The target was a DNA-binding response regulator from Bacillaceae, possibly a single domain of it.

Target sequence: MLIRVMIADKDKRVIARIRYYLKDHKDIKIIVMCDNGNDLVYQYKKWKPDLIITEVDLPSMNGLEVMKQCYQLGDQIHFIFLAEDEKHALAALELDAIDFLVKPFRSFRLSKAIEKAKRVIASKRERYSFNNLPVKYNKGVYYIKKEEIYFIEKIGKKCVIYTDAEIVETRENIGELLPQLDDTFFLSHRSYIINLEKVTEISPYKETYIAYFDGVNRQAKISKLKINEVKERVSLFL

Starting nanobody, numbered sequentially along the chain: EVQLVESGGGVVQPGGSLRLSCVASRITLSGSPMAWYRQTPGNQRDWLATITSRGVAIYADSVKGRFTVSRDNAKNTVYLQMNSLRPEDTALYYCRDNYYSYWGQGTLVTVSS

Here is the predicted structure of the unmutated complex.
């Protein structure tokens, strides 16, 4: 996981020290360095970093004001603040800053703040991956919100994904798609993956069962061997 | 399943006031920054305010001084107090949990005579 970092301080020696302390972190990339608050806001809009490490006392716009501006843009960006003393530590915490470091700080102290940031950023990225299914097509990748998927059907050498907005085809097989789905999805039949939260009716049909979905004029099969587990799991969403 | 439910919308005359509520279920709001947005037909959602997990409020220029966001963590609720309402405030109002990235369904506010 690569974490894209911006650093801001009017003192170039502090920036150099931070770069030195972070040189061995292979998962950290410093993408922009700034020396004033207005540039920091401008560069944030341009580069959309994962993490900002900034002095509070910046020319043009102090670091706390920069953080407030970032909230106005609707994204929560993670901040680590640097300062000469603890005067602003409470204010920074109240804005949900990751950490606040008083200068001079040692490498271990910065590393501790970075590890906090990594955990928070990793959790945020896990949420995005949890919510979306990447689907390969031709020469690209199509991202489908998992909550929009009713079911997936294997037809020949392709899988067909039925959603609220559209029907998506892929050459990926069920074995490639299933591990990327969460536990609201279930392999109901060798050729079907169903979204348990969207099942509205189950009825017997010959040697199998049929799962119905509201708003989709298509059905999925449930094997005789799987029916009891499907019924049990669907009850967890009622 | 996580739900954010907005309420308190309705019809009000220009210059009037409304208080919106956003109640969460299946999650605890105390650790989450919460935000309010609004949307008119054919437009994207506009950010109005954010309240941090520690209770610090940040406002869009268009509503600063008229709107107040607050939170009651014991009731798992976020509020938007809207004063001096104008016809251009007519919109569908949404709350958002910025930590878990959940949206509410919205509550309609209509400002007209």
């Amino acid at each position: 996981m690569l974490i894209r970092v911006m650093i801001a301080d009017k003192d170039k020696r502090v920036i150099a020290r931070i770069r030195y302390y972070l040189k061995d972190h292979k998962d950290i990339k410093i993408i922009v360095m700034c020396d004033n608050g207005n540039d920091l806001v401008y560069q944030y809009k341009k580069w959309k970093p994962d993490l900002i490490i900034t002095e509070v006392d910046l020319p043009s716009m102090n670091g706390l004001e920069v953080m407030k501006q970032c909230y106005q843009l609707g994204d929560q960006i993670h901040f680590i603040f640097l300062a000469e003393d603890e005067k602003h530590a409470l204010a920074a915490l109240e804005l949900d800053a990751i950490d606040f470091l008083v200068k001079p700080f040692r490498s271990f102290r910065l590393s501790k703040a970075i590890e906090k940031a990594k955990r928070v950023i990793a959790s945020k990225r896990e949420r995005y991956s949890f919510n979306n299914l990447p689907v390969k097509y031709n020469k690209g990748v199509y991202y489908i919100k998992k909550e929009e998927i009713y079911f997936i059907e294997k037809i020949g050498k392709k899988c067909v994904i039925y959603t609220d907005a559209e029907i998506v085809e892929t050459r990926e097989n069920i074995g490639e798609l299933l591990p990327q789905l969460d536990d609201t999805f279930f392999l109901s039949h060798r050729s079907y993956i169903i979204n348990l939260e969207k099942v509205t009716e189950i009825s017997p049909y010959k040697e199998t069962y049929i799962a119905y979905f509201d708003g989709v004029n298509r059905q999925a099969k449930i094997s005789k061997l799987k029916i009891n587990e499907v019924k049990e799991r669907v009850s967890l969403f009622l | 399943e996580v739900q954010l439910v907005e309420s308190g919308g309705g019809v009000v005359q220009p210059g009037g006031s409304l208080r919106l509520s956003c109640v969460a279920s299946r999650i605890t709001l105390s650790g989450s920054p919460m935000a309010w947005y609004r949307q008119t037909p054919g437009n994207q959602r506009d950010w109005l305010a954010t309240i941090t997990s520690r209770g610090v409020a940040i406002y869009a220029d268009s509503v600063k001084g008229r709107f107040t966001v607050s939170r009651d963590n014991a009731k798992n609720t976020v509020y938007l107090q809207m004063n001096s309402l104008r016809p251009e405030d007519t919109a569908l109002y949404y709350c958002r949990d910025n930590y878990y990235s959940y949206w509410g369904q919205g509550t309609l506010v209509t400002v007209s005579s």

All structures, and all judgments of whether a change strengthened, weakened or preserved binding, were computed rather than measured.

The first variant carried Y99D in CDR3, and its predicted affinity for the target was maintained. Y99 had only grazed target S123 and R127, whereas the aspartate lay against target K124 and formed a salt bridge with R127. The binder shifted, and its Y100 met target Y128. These added contacts brought no clear benefit, so the starting design remained the parent, the base for further changes.

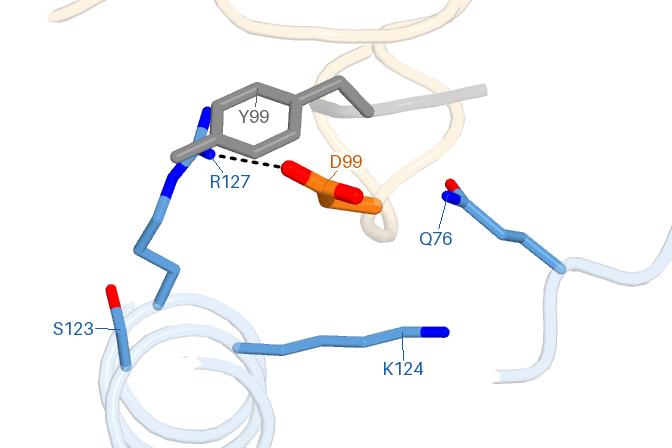
Y99D is shown with the old side chain in gray, the new one in orange, and target Q76, S123, K124 and R127 in blue. Here and below, any dashes link polar atoms that lie close in one sampled model; the text counts only contacts that most of the models share.

For Y100F, the computed verdict was neutral. Without its hydroxyl, the ring still rested on target R127 and also reached K124, while binder Y99 gained contacts with target H78 and V120. The hydroxyl seemed dispensable, but the change was not kept.

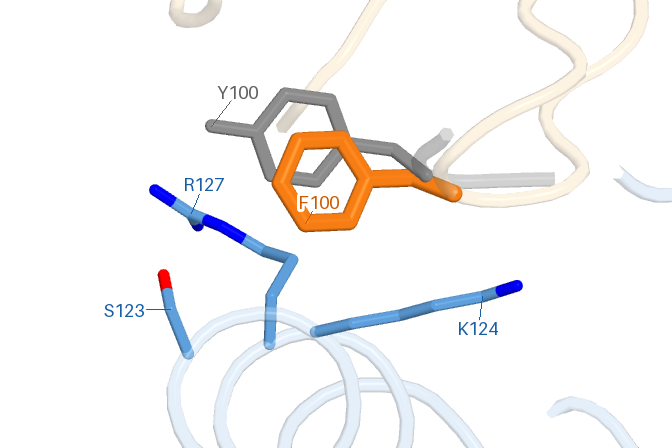
Y100F is shown with target S123, K124 and R127, the old binder overlaid on the new pose.

Compared with the parent, the binder carrying Y99S showed essentially no change in predicted affinity. The serine brushed target Q76 and K124 as lightly as the tyrosine had brushed S123 and R127, suggesting that the ring contributed little in this parent. Y99 stayed.

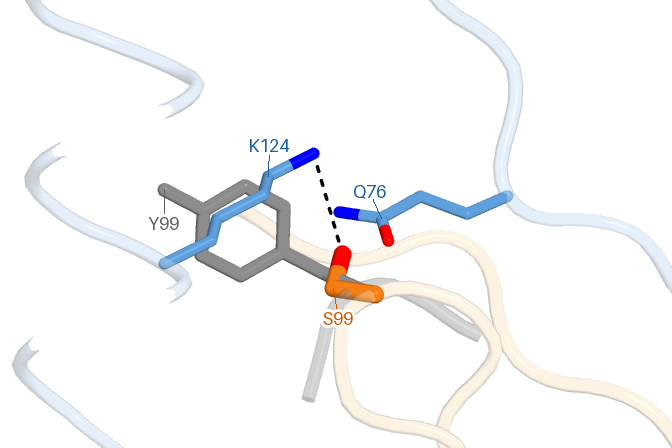
Y99S is shown with target Q76 and K124, the old binder overlaid on the new pose.

Next came Y99R, and modelled affinity held steady. The arginine made only glancing contact with target S123 and K124, so one loosely engaged side chain had replaced another. The parent was retained.

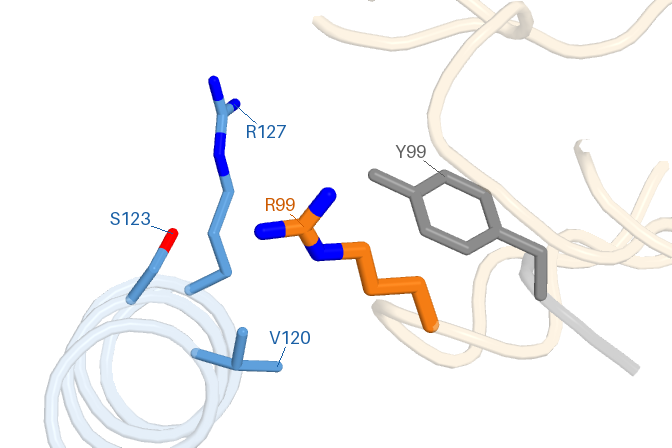
Y99R is shown beside target V120, S123 and R127.

Y100W was judged a gain in predicted binding. Like the tyrosine, the tryptophan lay against target R127, but its backbone also formed a hydrogen bond to target N131. A broad indole suits the flat face of an arginine, and it may have positioned the loop for the new bond. This variant became the parent.

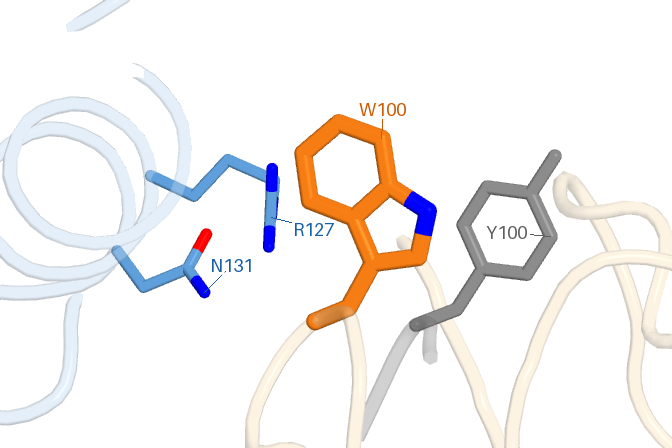
Y100W is shown beside target R127 and N131.

Relative to that parent, the binder with R96Q in CDR3 lost predicted affinity. R96 had formed a salt bridge with target D75, which the shorter, uncharged glutamine hardly reached. Binder Y99 also lost its contacts with target R127. New packing elsewhere, including binder P33 on target Y71, apparently did not compensate, and R96 was kept.

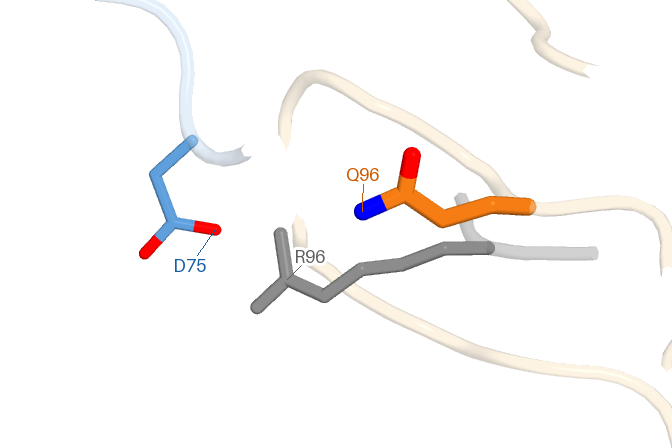
R96Q is shown beside target D75.

With Y99F, predicted affinity improved greatly. In this parent, Y99 had leaned on target R127 and hydrogen-bonded to it. The phenylalanine instead settled against target H78, V120 and K124. Binder P33 gained packing on target Y71 and Q76, and binder N98 made a backbone-to-backbone hydrogen bond with Q76, although W100 lost its bond to target N131. Removing the hydroxyl probably made it easier to bury the ring against the valine and the nonpolar stem of the lysine. The change was carried forward.

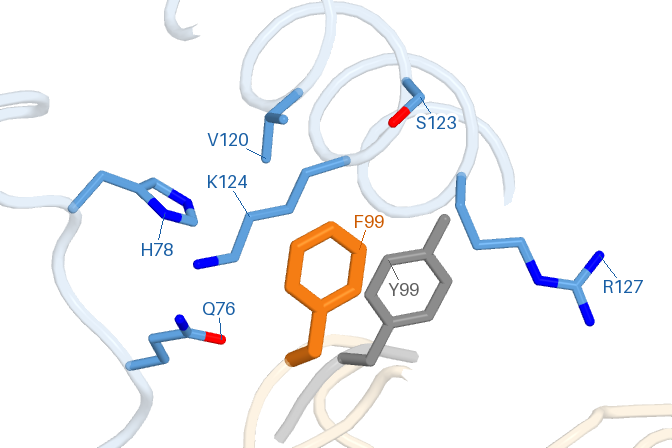
Y99F is shown among target Q76, H78, V120, S123, K124 and R127.

The computed verdict on N98Q, also in CDR3, was a gain. The glutamine preserved the asparagine's packing on target D75 and its backbone bond with target Q76, and added hydrogen bonds to the target backbone at Y71 and G74. One extra methylene seemed to bring the amide within reach of these partners. This variant became the parent.

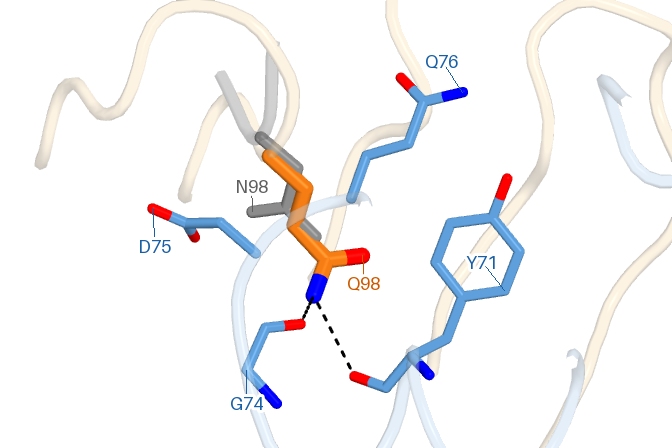
N98Q is shown among target Y71, G74, D75 and Q76.

Against the parent, the binder carrying S53H in CDR2 showed a loss of predicted affinity. S53 had hydrogen-bonded to target D96 through both backbone and side chain. The histidine kept both bonds and pressed against D96, as did binder T52. The contacts did not explain the loss, though the site may favor a small residue. S53 stayed.

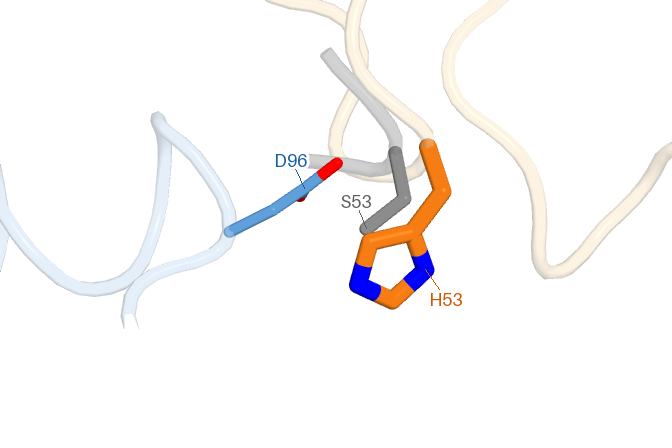
S53H is shown beside target D96.

The next variant carried I58G in CDR2, and expected affinity worsened sharply. I58 had packed against target K68 and Y71, a hydrophobic contact that glycine has no side chain to supply. Glycine may also have loosened the backbone. The variant could not be placed reliably on the target, so these explanations remained tentative, and it was discarded.

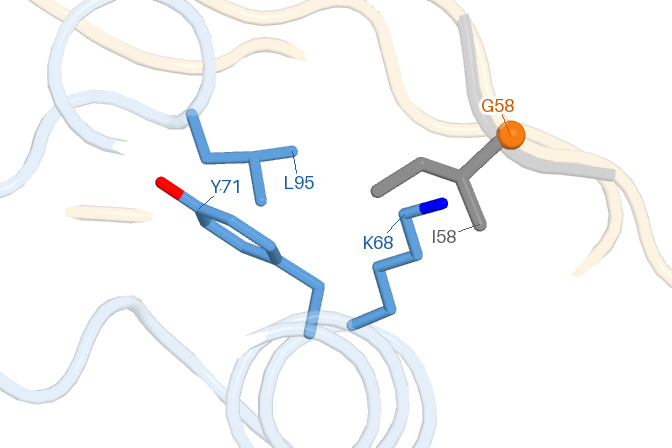
I58G is shown with target K68, Y71 and L95, the variant overlaid on the parent's pose.

S53L was judged a large loss in modelled binding. The leucine kept the backbone bond to target D96 and lay against it, but could not replace the serine's side-chain hydrogen bond. In CDR3, Q98 lost its packing on target D75 and its bond with Q76, and binder S101 lost its bond to D75. A bulky nonpolar group beside a carboxylate was plausibly a poorer match than histidine, which could still hydrogen-bond. The parent was unchanged.

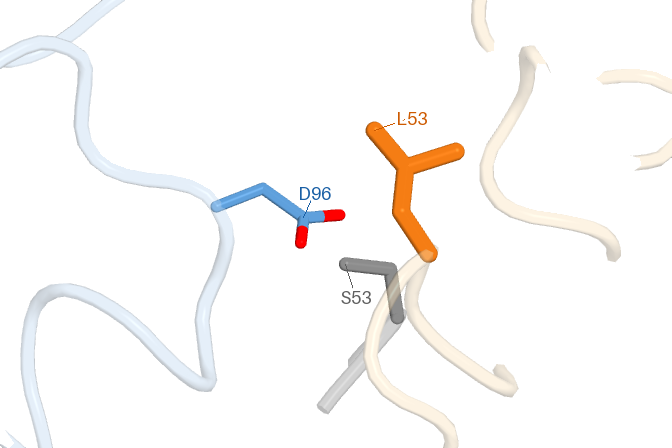
S53L is shown beside target D96.

In comparison to the parent, the F99D variant showed a steep fall in predicted affinity. The aspartate formed a salt bridge with target K124 and a backbone hydrogen bond to Q76, but gave up the ring's packing on target H78 and V120. The pose moved, and binder P33 and Q98 lost packing on target Q76 and D75, respectively. Aspartate here had made little difference in the starting design, probably because it had then replaced a ring that was barely engaged. F99 was retained.

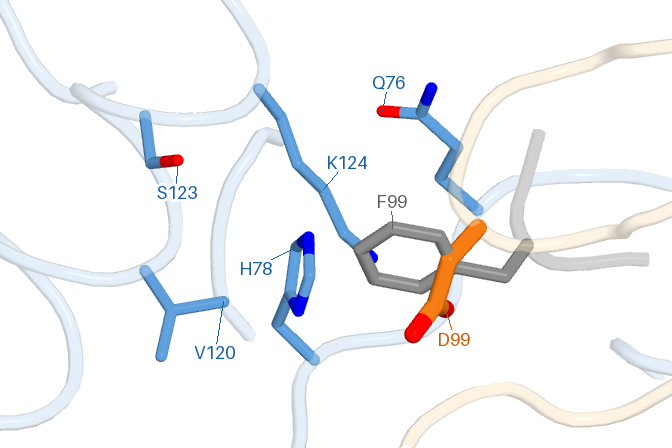
F99D is shown among target Q76, H78, V120, S123 and K124.

With Y102D in CDR3, computed affinity worsened greatly. The tyrosine's packing against target R127 gave way to a salt bridge with the same residue. The binder shifted, its W100 meeting target S123 and its Q98 losing packing on target D75. An aromatic surface appeared to serve this arginine better than an opposite charge, which is costly to strip of water. The change was dropped.

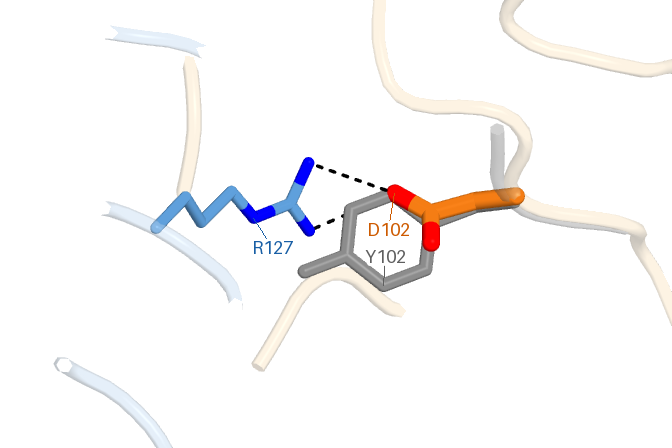
Y102D is shown with target R127, the old binder overlaid on the new pose.

For R54F in CDR2, the predicted verdict was neutral. The phenylalanine rested on target E94, as the arginine had, and also reached L93, while binder T52 lost its packing on target Y71. R54 had made no salt bridge with E94, which may explain why its charge was dispensable. The change was not adopted.

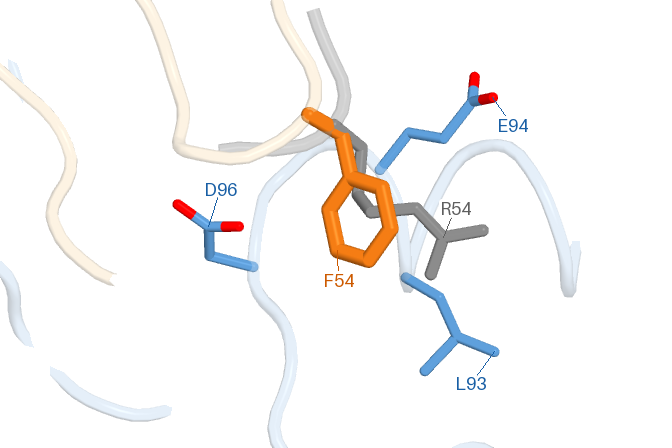
R54F is shown beside target L93, E94 and D96.

The best design combined N98Q, Y99F and Y100W. It was predicted to bind far better than the starting nanobody, and its interface was modelled with confidence.

Final sequence: EVQLVESGGGVVQPGGSLRLSCVASRITLSGSPMAWYRQTPGNQRDWLATITSRGVAIYADSVKGRFTVSRDNAKNTVYLQMNSLRPEDTALYYCRDQFWSYWGQGTLVTVSS

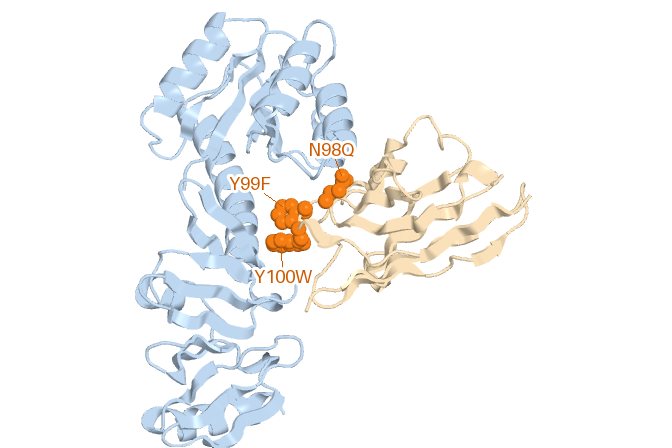
The final complex is shown with the target in pale blue, the binder in pale orange, and the side chains changed by N98Q, Y99F and Y100W as orange spheres.

Against this target, the predictions favored a CDR3 that combined aromatic packing with well-placed polar groups. The preferred rings were phenylalanine at 99 against target H78, V120 and K124, tryptophan at 100 against target K124 and R127, and tyrosine at 102 against R127. The preferred polar residues were arginine at 96, paired with target D75, and glutamine at 98, long enough to reach the target backbone at Y71 and G74. In CDR2, the models favored a small hydrogen-bonding serine at 53 beside target D96 and a hydrophobic isoleucine at 58 on target K68 and Y71, while position 54 accepted either arginine or phenylalanine. They argued against enlarging binder position 53, stripping the side chain from 58, removing the charge at 96, or trading the packed rings at 99 and 102 for aspartate, even when a salt bridge resulted.